User: Which surface does this nanobody cover on its target, a PepSY-like domain-containing protein from Alphaproteobacteria?

Target: MTRALSIFAVATGVISLAACERTGPQAPTASAPAAAAAPATTITPTAGPDLPGAVRAVVLTARPGMIISEAELKEREGRRYYDVEGRMADGSDIELDLLETPSGWKVVEVQRDLPWNKVPGRVREAVEGARAGFTPVRVIESTQADDGSVIYELFAEGQPATPALEVRVRDGQAEVLKEVWPH

Starting nanobody: EVQLLESGGGLVQPGGSLRLSCAASGFPISTSTVSWVRQAPGKGPEWVSGISSYRGNPYYADSVKGRFTISRDNSKNTLYLQMNSLRAEDTAVYYCAKHRFLSFGVDSIAYRGQGTLVTVSS

The two are predicted to dock like this:
Amino acid sequence: MTRALSIFAVATGVISLAACERTGPQAPTASAPAAAAAPATTITPTAGPDLPGAVRAVVLTARPGMIISEAELKEREGRRYYDVEGRMADGSDIELDLLETPSGWKVVEVQRDLPWNKVPGRVREAVEGARAGFTPVRVIESTQADDGSVIYELFAEGQPATPALEVRVRDGQAEVLKEVWPH
Amino acid sequence: EVQLLESGGGLVQPGGSLRLSCAASGFPISTSTVSWVRQAPGKGPEWVSGISSYRGNPYYADSVKGRFTISRDNSKNTLYLQMNSLRAEDTAVYYCAKHRFLSFGVDSIAYRGQGTLVTVSS
Repeated sequence: MTRALSIFAVATGVISLAACERTGPQAPTASAPAAAAAPATTITPTAGPDLPGAVRAVVLTARPGMIISEAELKEREGRRYYDVEGRMADGSDIELDLLETPSGWKVVEVQRDLPWNKVPGRVREAVEGARAGFTPVRVIESTQADDGSVIYELFAEGQPATPALEVRVRDGQAEVLKEVWPH
Repeated sequence: EVQLLESGGGLVQPGGSLRLSCAASGFPISTSTVSWVRQAPGKGPEWVSGISSYRGNPYYADSVKGRFTISRDNSKNTLYLQMNSLRAEDTAVYYCAKHRFLSFGVDSIAYRGQGTLVTVSS
């Protein structure tokens, strides 16, 4: 499963190679381009009524009681994905990523935010071992359908945009990752 | 169509205050992960502050904590950044961003506006 790579693209001016040595003022020939979307990905927002019934059925089978709020159809490298976001009955935010296959839509990733006290003890123990006394201000749990692993992204106070630590649980073992999960 | 329109930038002396606004359309701010990101001349983008869609909790970078306050007015679909005790290093173009779902990472930004310039100088 591929985590969509979104790059905050700084608008850069594109300067024409044609030099103008004339005395008249040159109209601005280049403006900073608009920030680019992630490469080779087409994103189409999908309102709830327009969500295909097959996609909705898969989502609600995987997460009964989810209230779907919005979705996006993403097309990348000839493959179609739906990212479907909503809320669970407890008010927590949830996102499901689905991939279109020849046999239908399949869930490939589920993300939730979790309170620290709901994170499994083996994850909390692994975090304490790697960084004593660390308490995250935010945790995102990501469940991977392809290998059944669960990634916990842990965010420090003051830096909630980039995980301070990531822990993978696989086959009952928690491991603090040395590099950002590439998926 | 998703749009984010920033306003409120300008020239201000050190120690001064500004309030930035971001009028959003095409999506509800109340259920979205949104943030302010700034880019100083010659530097890469720096995340400043955000509101998670989870319960709407505010978050701040250490560089602005205690000086900046993020807020939203869901009835006006508008995000704000109150900036107090401004310093020369706060000079930047400030962008409002809607993230793709839960993450604040710069790689998760789905939409941003054209930005508003804040200049802090004597």

Reply: It lies across strands rich in acidic residues and reaches an adjoining loop. Every structure and binding outcome here is predicted by computer, with nothing measured. Numbering runs sequentially along each chain rather than by an antibody scheme. Each mutant is built on the reference, the best nanobody so far, and compared with it.

User: In the binder's CDR3, D107 only grazes target S6. Does D107R leave binding intact?

Reply: No, it impairs predicted binding. The mutant cannot be placed reliably on the target, so contacts cannot explain the cost of this charge reversal.

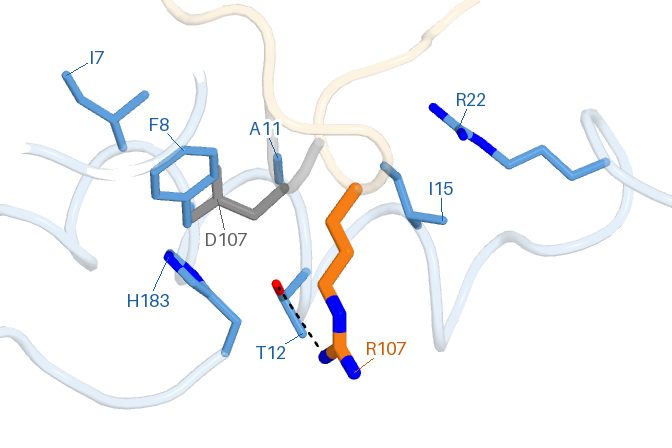
D107R near target F8, A11 and T12, with the old side chain gray, the new one orange and target residues blue. Only one of the repeated predictions is pictured each time, with dashes for its possible hydrogen bonds; some don't hold up in repeat predictions, and the text doesn't count them.

User: K98 in CDR3 forms a salt bridge with target E70. How does binding shift, if at all, with K98W?

Reply: The prediction shifts downward. The new geometry is uncertain, but tryptophan is bulky and neutral, so losing the charge pair is a likely cause.

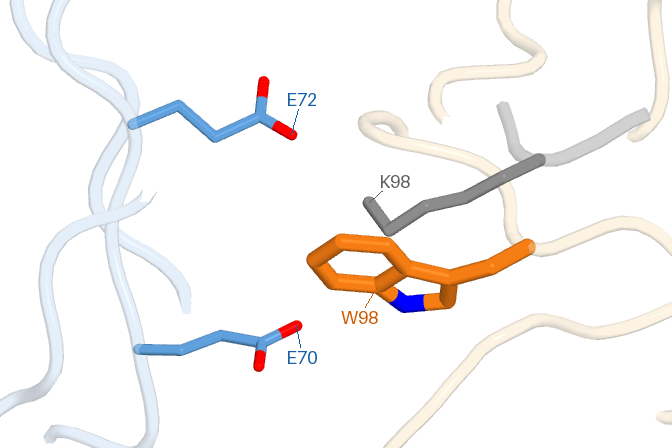
K98W beside target E70 and E72.

User: Y54 in CDR2 rests against target D93 and hydrogen-bonds to it through the backbone. Is Y54F an upgrade?

Reply: No, more of a sidegrade in predicted binding, and it is not kept. No dependable structure emerges, though the result suggests that the tyrosine hydroxyl contributes little.

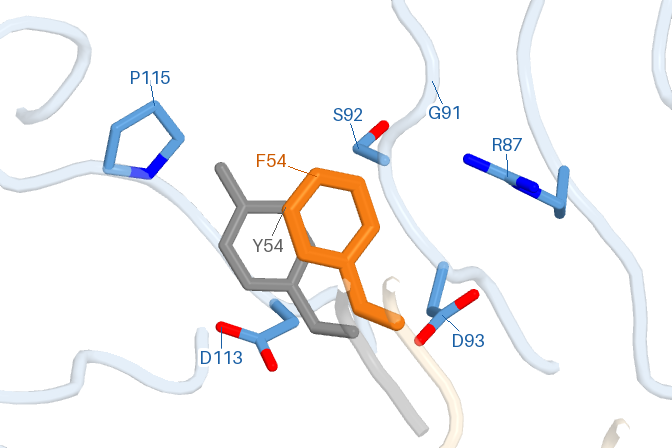
Y54F with target R87, G91 and D93.

User: In CDR3, F104 leans on target A161, and Y111 brushes target P45. Does F104R+Y111M leave binding intact?

Reply: No, computed binding weakens, and the starting design remains the reference. Both edits remove aromatic rings, but with the placement unresolved and the edits made together, neither can be singled out.

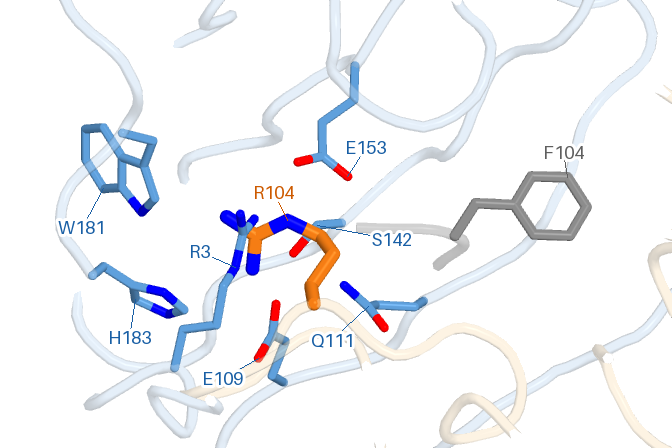
F104R overlaid on the earlier design's pose, near target E109, Q111 and E153.

User: T31 in CDR1 lightly touches target E85, while S103 in CDR3 skims target R138 and I140. How does binding shift with T31E+S103H?

Reply: It shifts sharply upward in the prediction, and this mutant becomes the reference. The binder repositions, with E31 against target S69. H103 contacts target I140 and E153, hydrogen-bonding to the latter. Binder Y54 also reaches target G91, and binder R100 moves away from the like charge of target K74. Histidine plausibly spans a gap that serine cannot, but the gain belongs to the pair of edits.

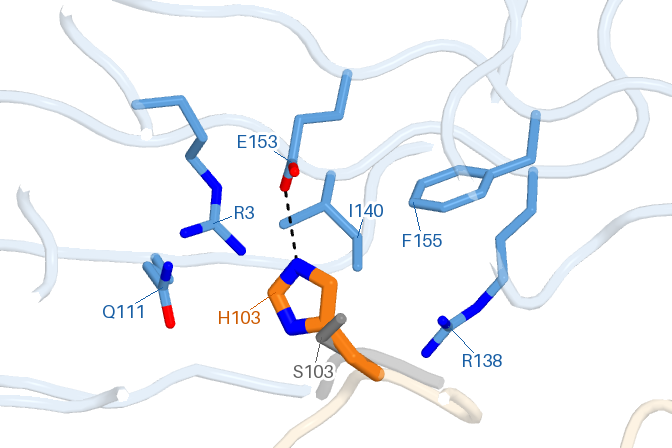
S103H among target R138, I140, E153 and F155.

User: F101 in CDR3 lies against target D83 and E95. Is F101G an upgrade?

Reply: Yes, a large predicted upgrade, and it joins the reference. The G101 backbone hydrogen-bonds to target E85, while binder R55 gains contact with target S92 and a salt bridge to target D113. A hydrophobic ring probably suits this acidic patch poorly, and glycine's flexibility may let the backbone settle closer.

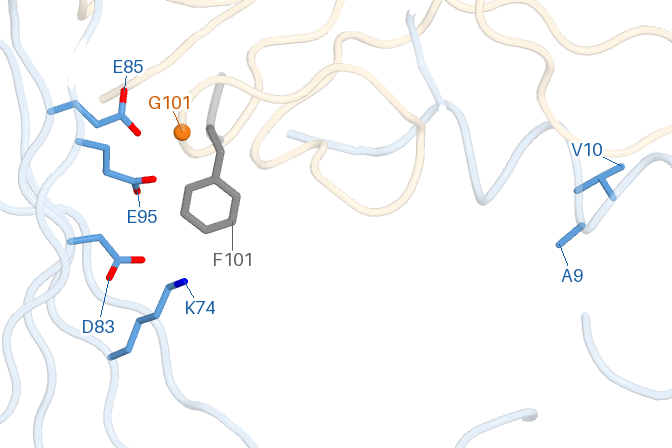
F101G with target D83, E85 and E95.

User: Binder Y54 now touches target R87 and G91, keeping its backbone bond to D93. G105 in CDR3 hardly reaches target A161. Does Y54S+G105S leave binding intact?

Reply: Yes, predicted binding is essentially untouched, so the reference stands. S54 retains the R87 contact and backbone bond, adding hydrogen bonds to target D93 and the G91 backbone. S105 remains marginal, and binder L102 meets target I140. The new polar bonds may simply offset the lost ring.

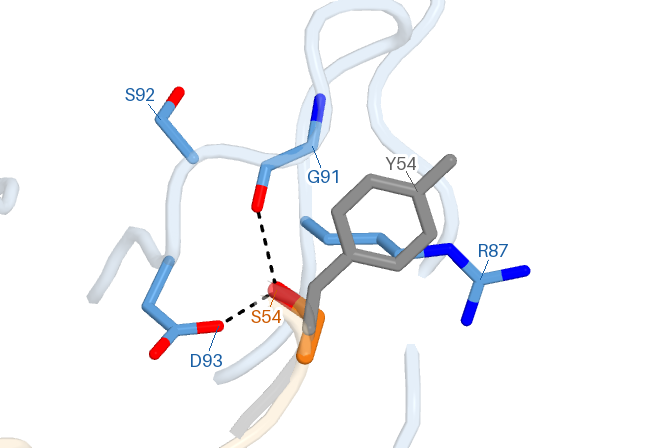
Y54S beside target R87, G91, S92 and D93.

User: S32 in CDR1 grazes target E70. Which way does binding move, if at all, with S32Y?

Reply: It is predicted to move downward. Tyrosine presses against target S69 and E70, while binder R55 loses its salt bridge to target D113. The added bulk may disturb the fit elsewhere despite making more local contact.

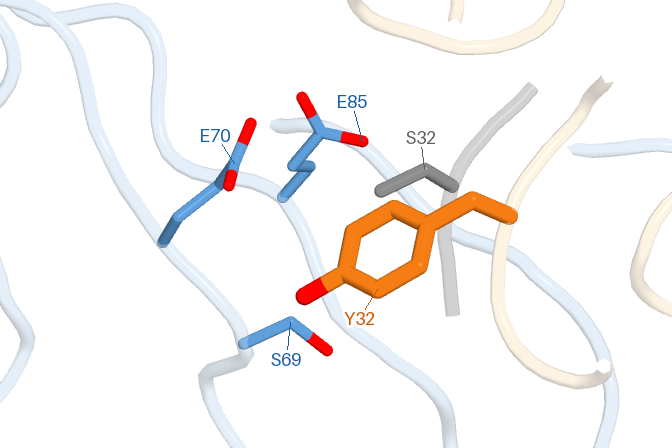
S32Y near target S69, E70 and E85.

User: Back to binder Y54, with its contacts to target R87, G91 and D93: is Y54S alone an upgrade?

Reply: No, a computed sidegrade, so tyrosine stays. Serine keeps the R87 contact and the backbone bond to D93, and adds a side-chain bond to that aspartate. Binder L102 again meets target I140. The ring appears dispensable when these interactions survive.

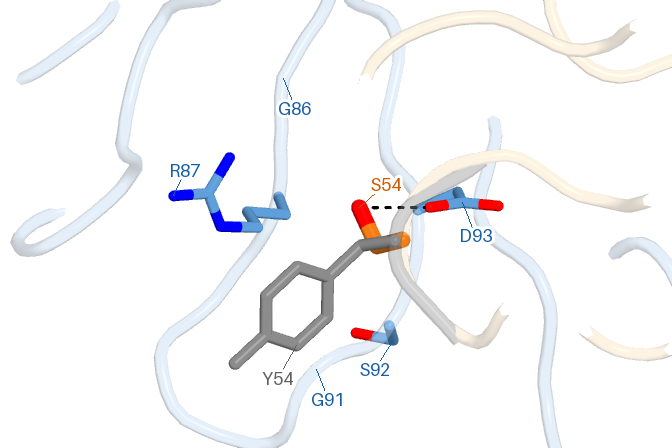
Y54S with target G86, R87, G91 and D93.

User: S52 in CDR2 sits just within reach of target D93 and R138. R100 in CDR3 lies against target E72 in a salt bridge. Does S52R+R100H leave binding intact?

Reply: No, it severely impairs predicted binding, and no trustworthy arrangement emerges. Arginine may crowd position 52, and the shorter, mostly neutral histidine probably gives up the salt bridge. Either or both could be responsible.

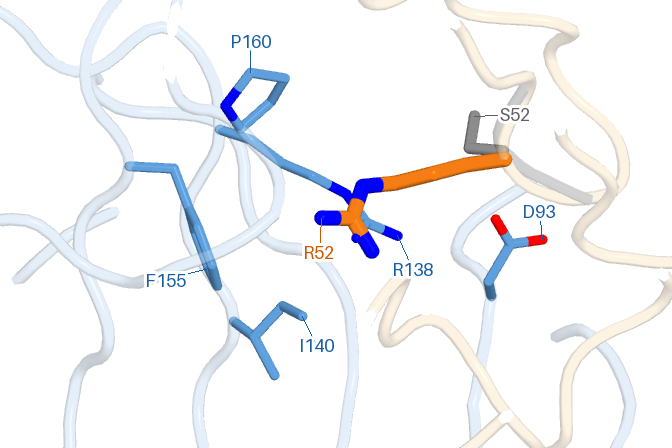
S52R overlaid on the earlier design's pose, near target D93, R138 and F155.

User: R55 in CDR2 touches target G91 and S92 and pairs with D113. How does binding shift with R55L?

Reply: It doesn't shift appreciably in the prediction, and arginine stays. The binder resettles, with leucine against target S92 and D113 and its backbone bonded to target D93. These contacts seem able to stand in for the salt bridge.

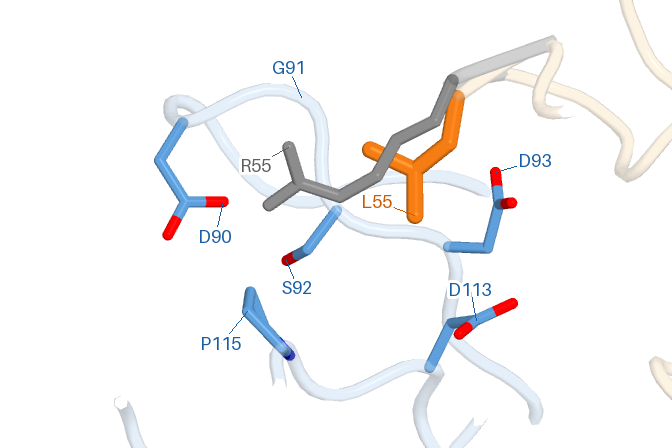
R55L beside target S92, D93 and D113.

User: Binder S32 brushes target E70, and binder F104 rests on target R138 and A161. Is S32Y+F104E an upgrade?

Reply: No, a steep predicted downgrade. Y32 contacts E70, but E104 only skims target R138 and P160. The binder moves, losing E31's contact with target S69, S53's backbone bond to target D93 and Y54's contact with target R87. S32Y alone costs less, which suggests that replacing the ring with a carboxylate adds to the damage.

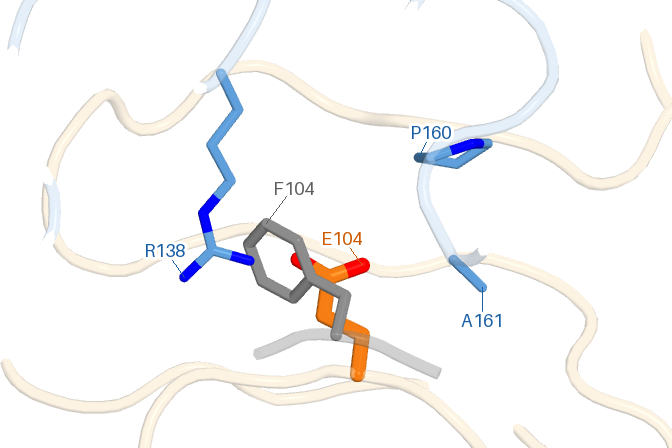
F104E with target R138, P160 and A161.

User: S53 in CDR2 hydrogen-bonds to target D93 through both backbone and side chain, while binder R55 engages target G91, S92 and D113. Does S53K+R55N leave binding intact?

Reply: No, modelled binding is far weaker. K53 forms a salt bridge with target E85 instead of bonding to D93, and N55 finds no lasting partner. The binder shifts: its L102 trades target D93 for I140, and its E31 and Y54 lose target S69 and G91, respectively. CDR2 is probably dislodged, though neither edit is isolated.

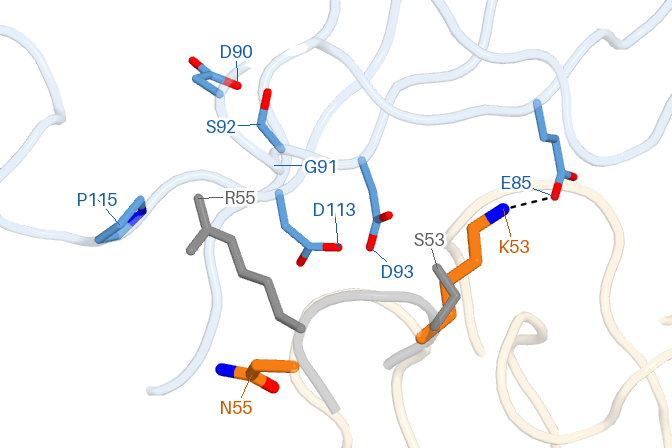
S53K+R55N among target E85, S92, D93 and D113.

User: Given those bonds from binder S53 to target D93, how does binding shift with S53L?

Reply: The prediction shifts downward. Leucine keeps the backbone bond and lies against D93. Binder Y54 trades target G91 for G86, binder Y111 meets target P45, and binder R100 loses its salt bridge to target E72. A larger side chain here seems to strain the wider fit.

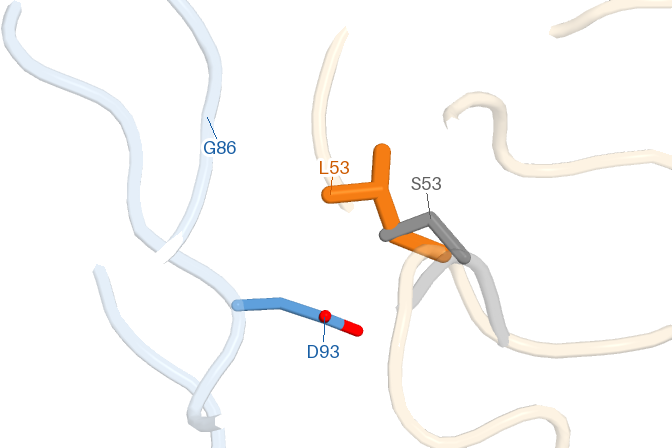
S53L beside target G86 and D93.

User: At that same serine, bonded to target D93, is S53A an upgrade?

Reply: Yes, a predicted upgrade, and it enters the reference. Alanine keeps only the backbone bond, so its contacts alone do not explain the gain. Alongside the leucine and lysine mutants, it suggests a tight site where small size matters more than a hydroxyl.

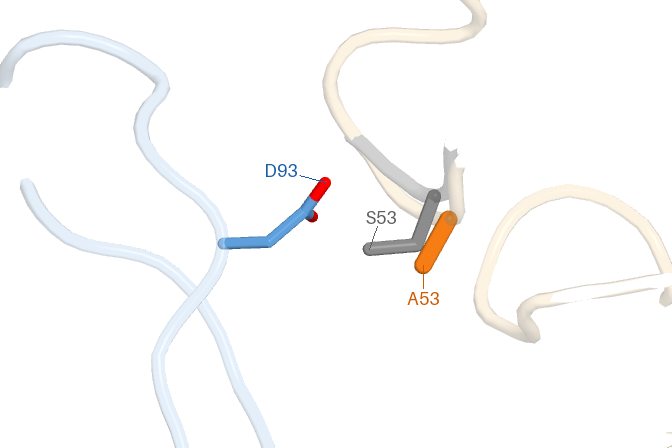
S53A next to target D93.

User: Binder Y54 still touches target R87 and G91, with its backbone bonded to D93. Does Y54D leave binding intact?

Reply: No, binding is expected to weaken. Aspartate forms a salt bridge with target R87 but sits near the negative D93. Binder positions 54 and 55 both lose their backbone bonds to D93, although R55 gains bonds to target D90 and G91. Since phenylalanine and serine are tolerated, charge repulsion is the likely problem.

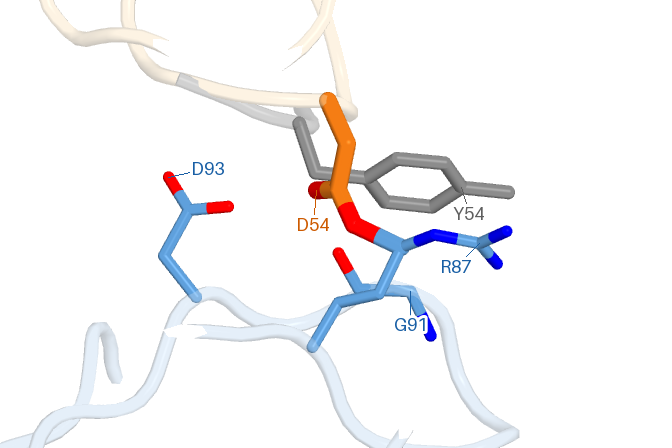
Y54D with target R87, G91 and D93.

User: In the reference, binder R55 touches target S92, pairs with D113 and bonds to D93 through its backbone. How does binding shift with R55K?

Reply: Predicted binding stays about level, and the edit is not kept. Lysine contacts target S92 and D93 and retains the backbone bond without the salt bridge. As with leucine, that charge pair looks optional.

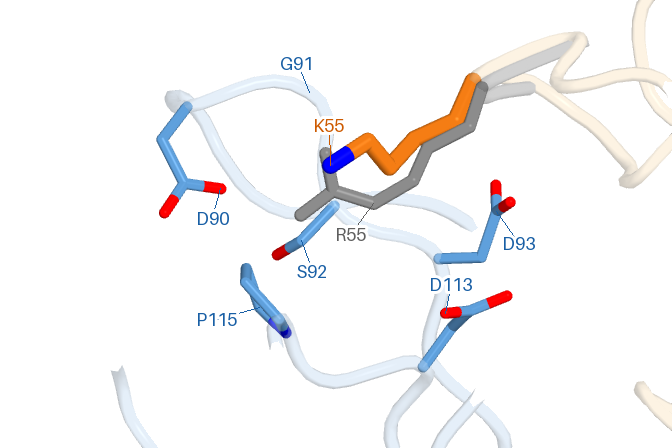
R55K near target S92, D93 and D113.

User: Which design comes out best overall?

Reply: The one carrying T31E+S53A+F101G+S103H. It is predicted to bind far better than the start, with a confidently modelled interface.

Final nanobody: EVQLLESGGGLVQPGGSLRLSCAASGFPISESTVSWVRQAPGKGPEWVSGISAYRGNPYYADSVKGRFTISRDNSKNTLYLQMNSLRAEDTAVYYCAKHRGLHFGVDSIAYRGQGTLVTVSS

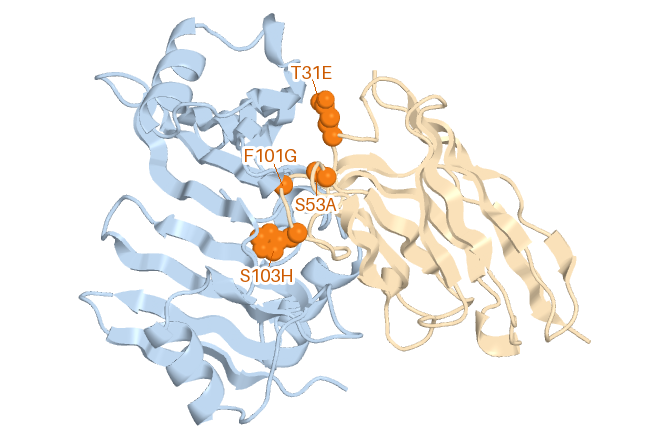
The whole final complex, with the target pale blue, the binder pale orange and side chains that differ from the start as orange spheres.

User: What does this target want from a binder?

Reply: The predictions favor a binder whose backbone can approach the acidic strands. In CDR2, positions 53 to 55 bond through the backbone to target D93, with small alanine preferred at 53 and more freedom at 54 and 55. In CDR3, glycine at 101 bonds to target E85.

Around these, the favored design pairs positive K98 and R100 with target E70 and E72, and sets hydrophobic L102 against target D93, I94, Q111 and R112. Its aromatic F104 covers target A161. Binder E31 and H103, favored as a pair, reach target S69 and the I140 and E153 patch, respectively. Binder W47, Y59, D62 and K65 contact the target loop from E157 to A161, though no edit probes them.

The predictions argue against bulk at binder positions 32 and 53, phenylalanine at 101, aspartate at 54, tryptophan at 98 and arginine at 107. Charge at 104 and S52R+R100H also look unfavorable, on the evidence of combined edits only.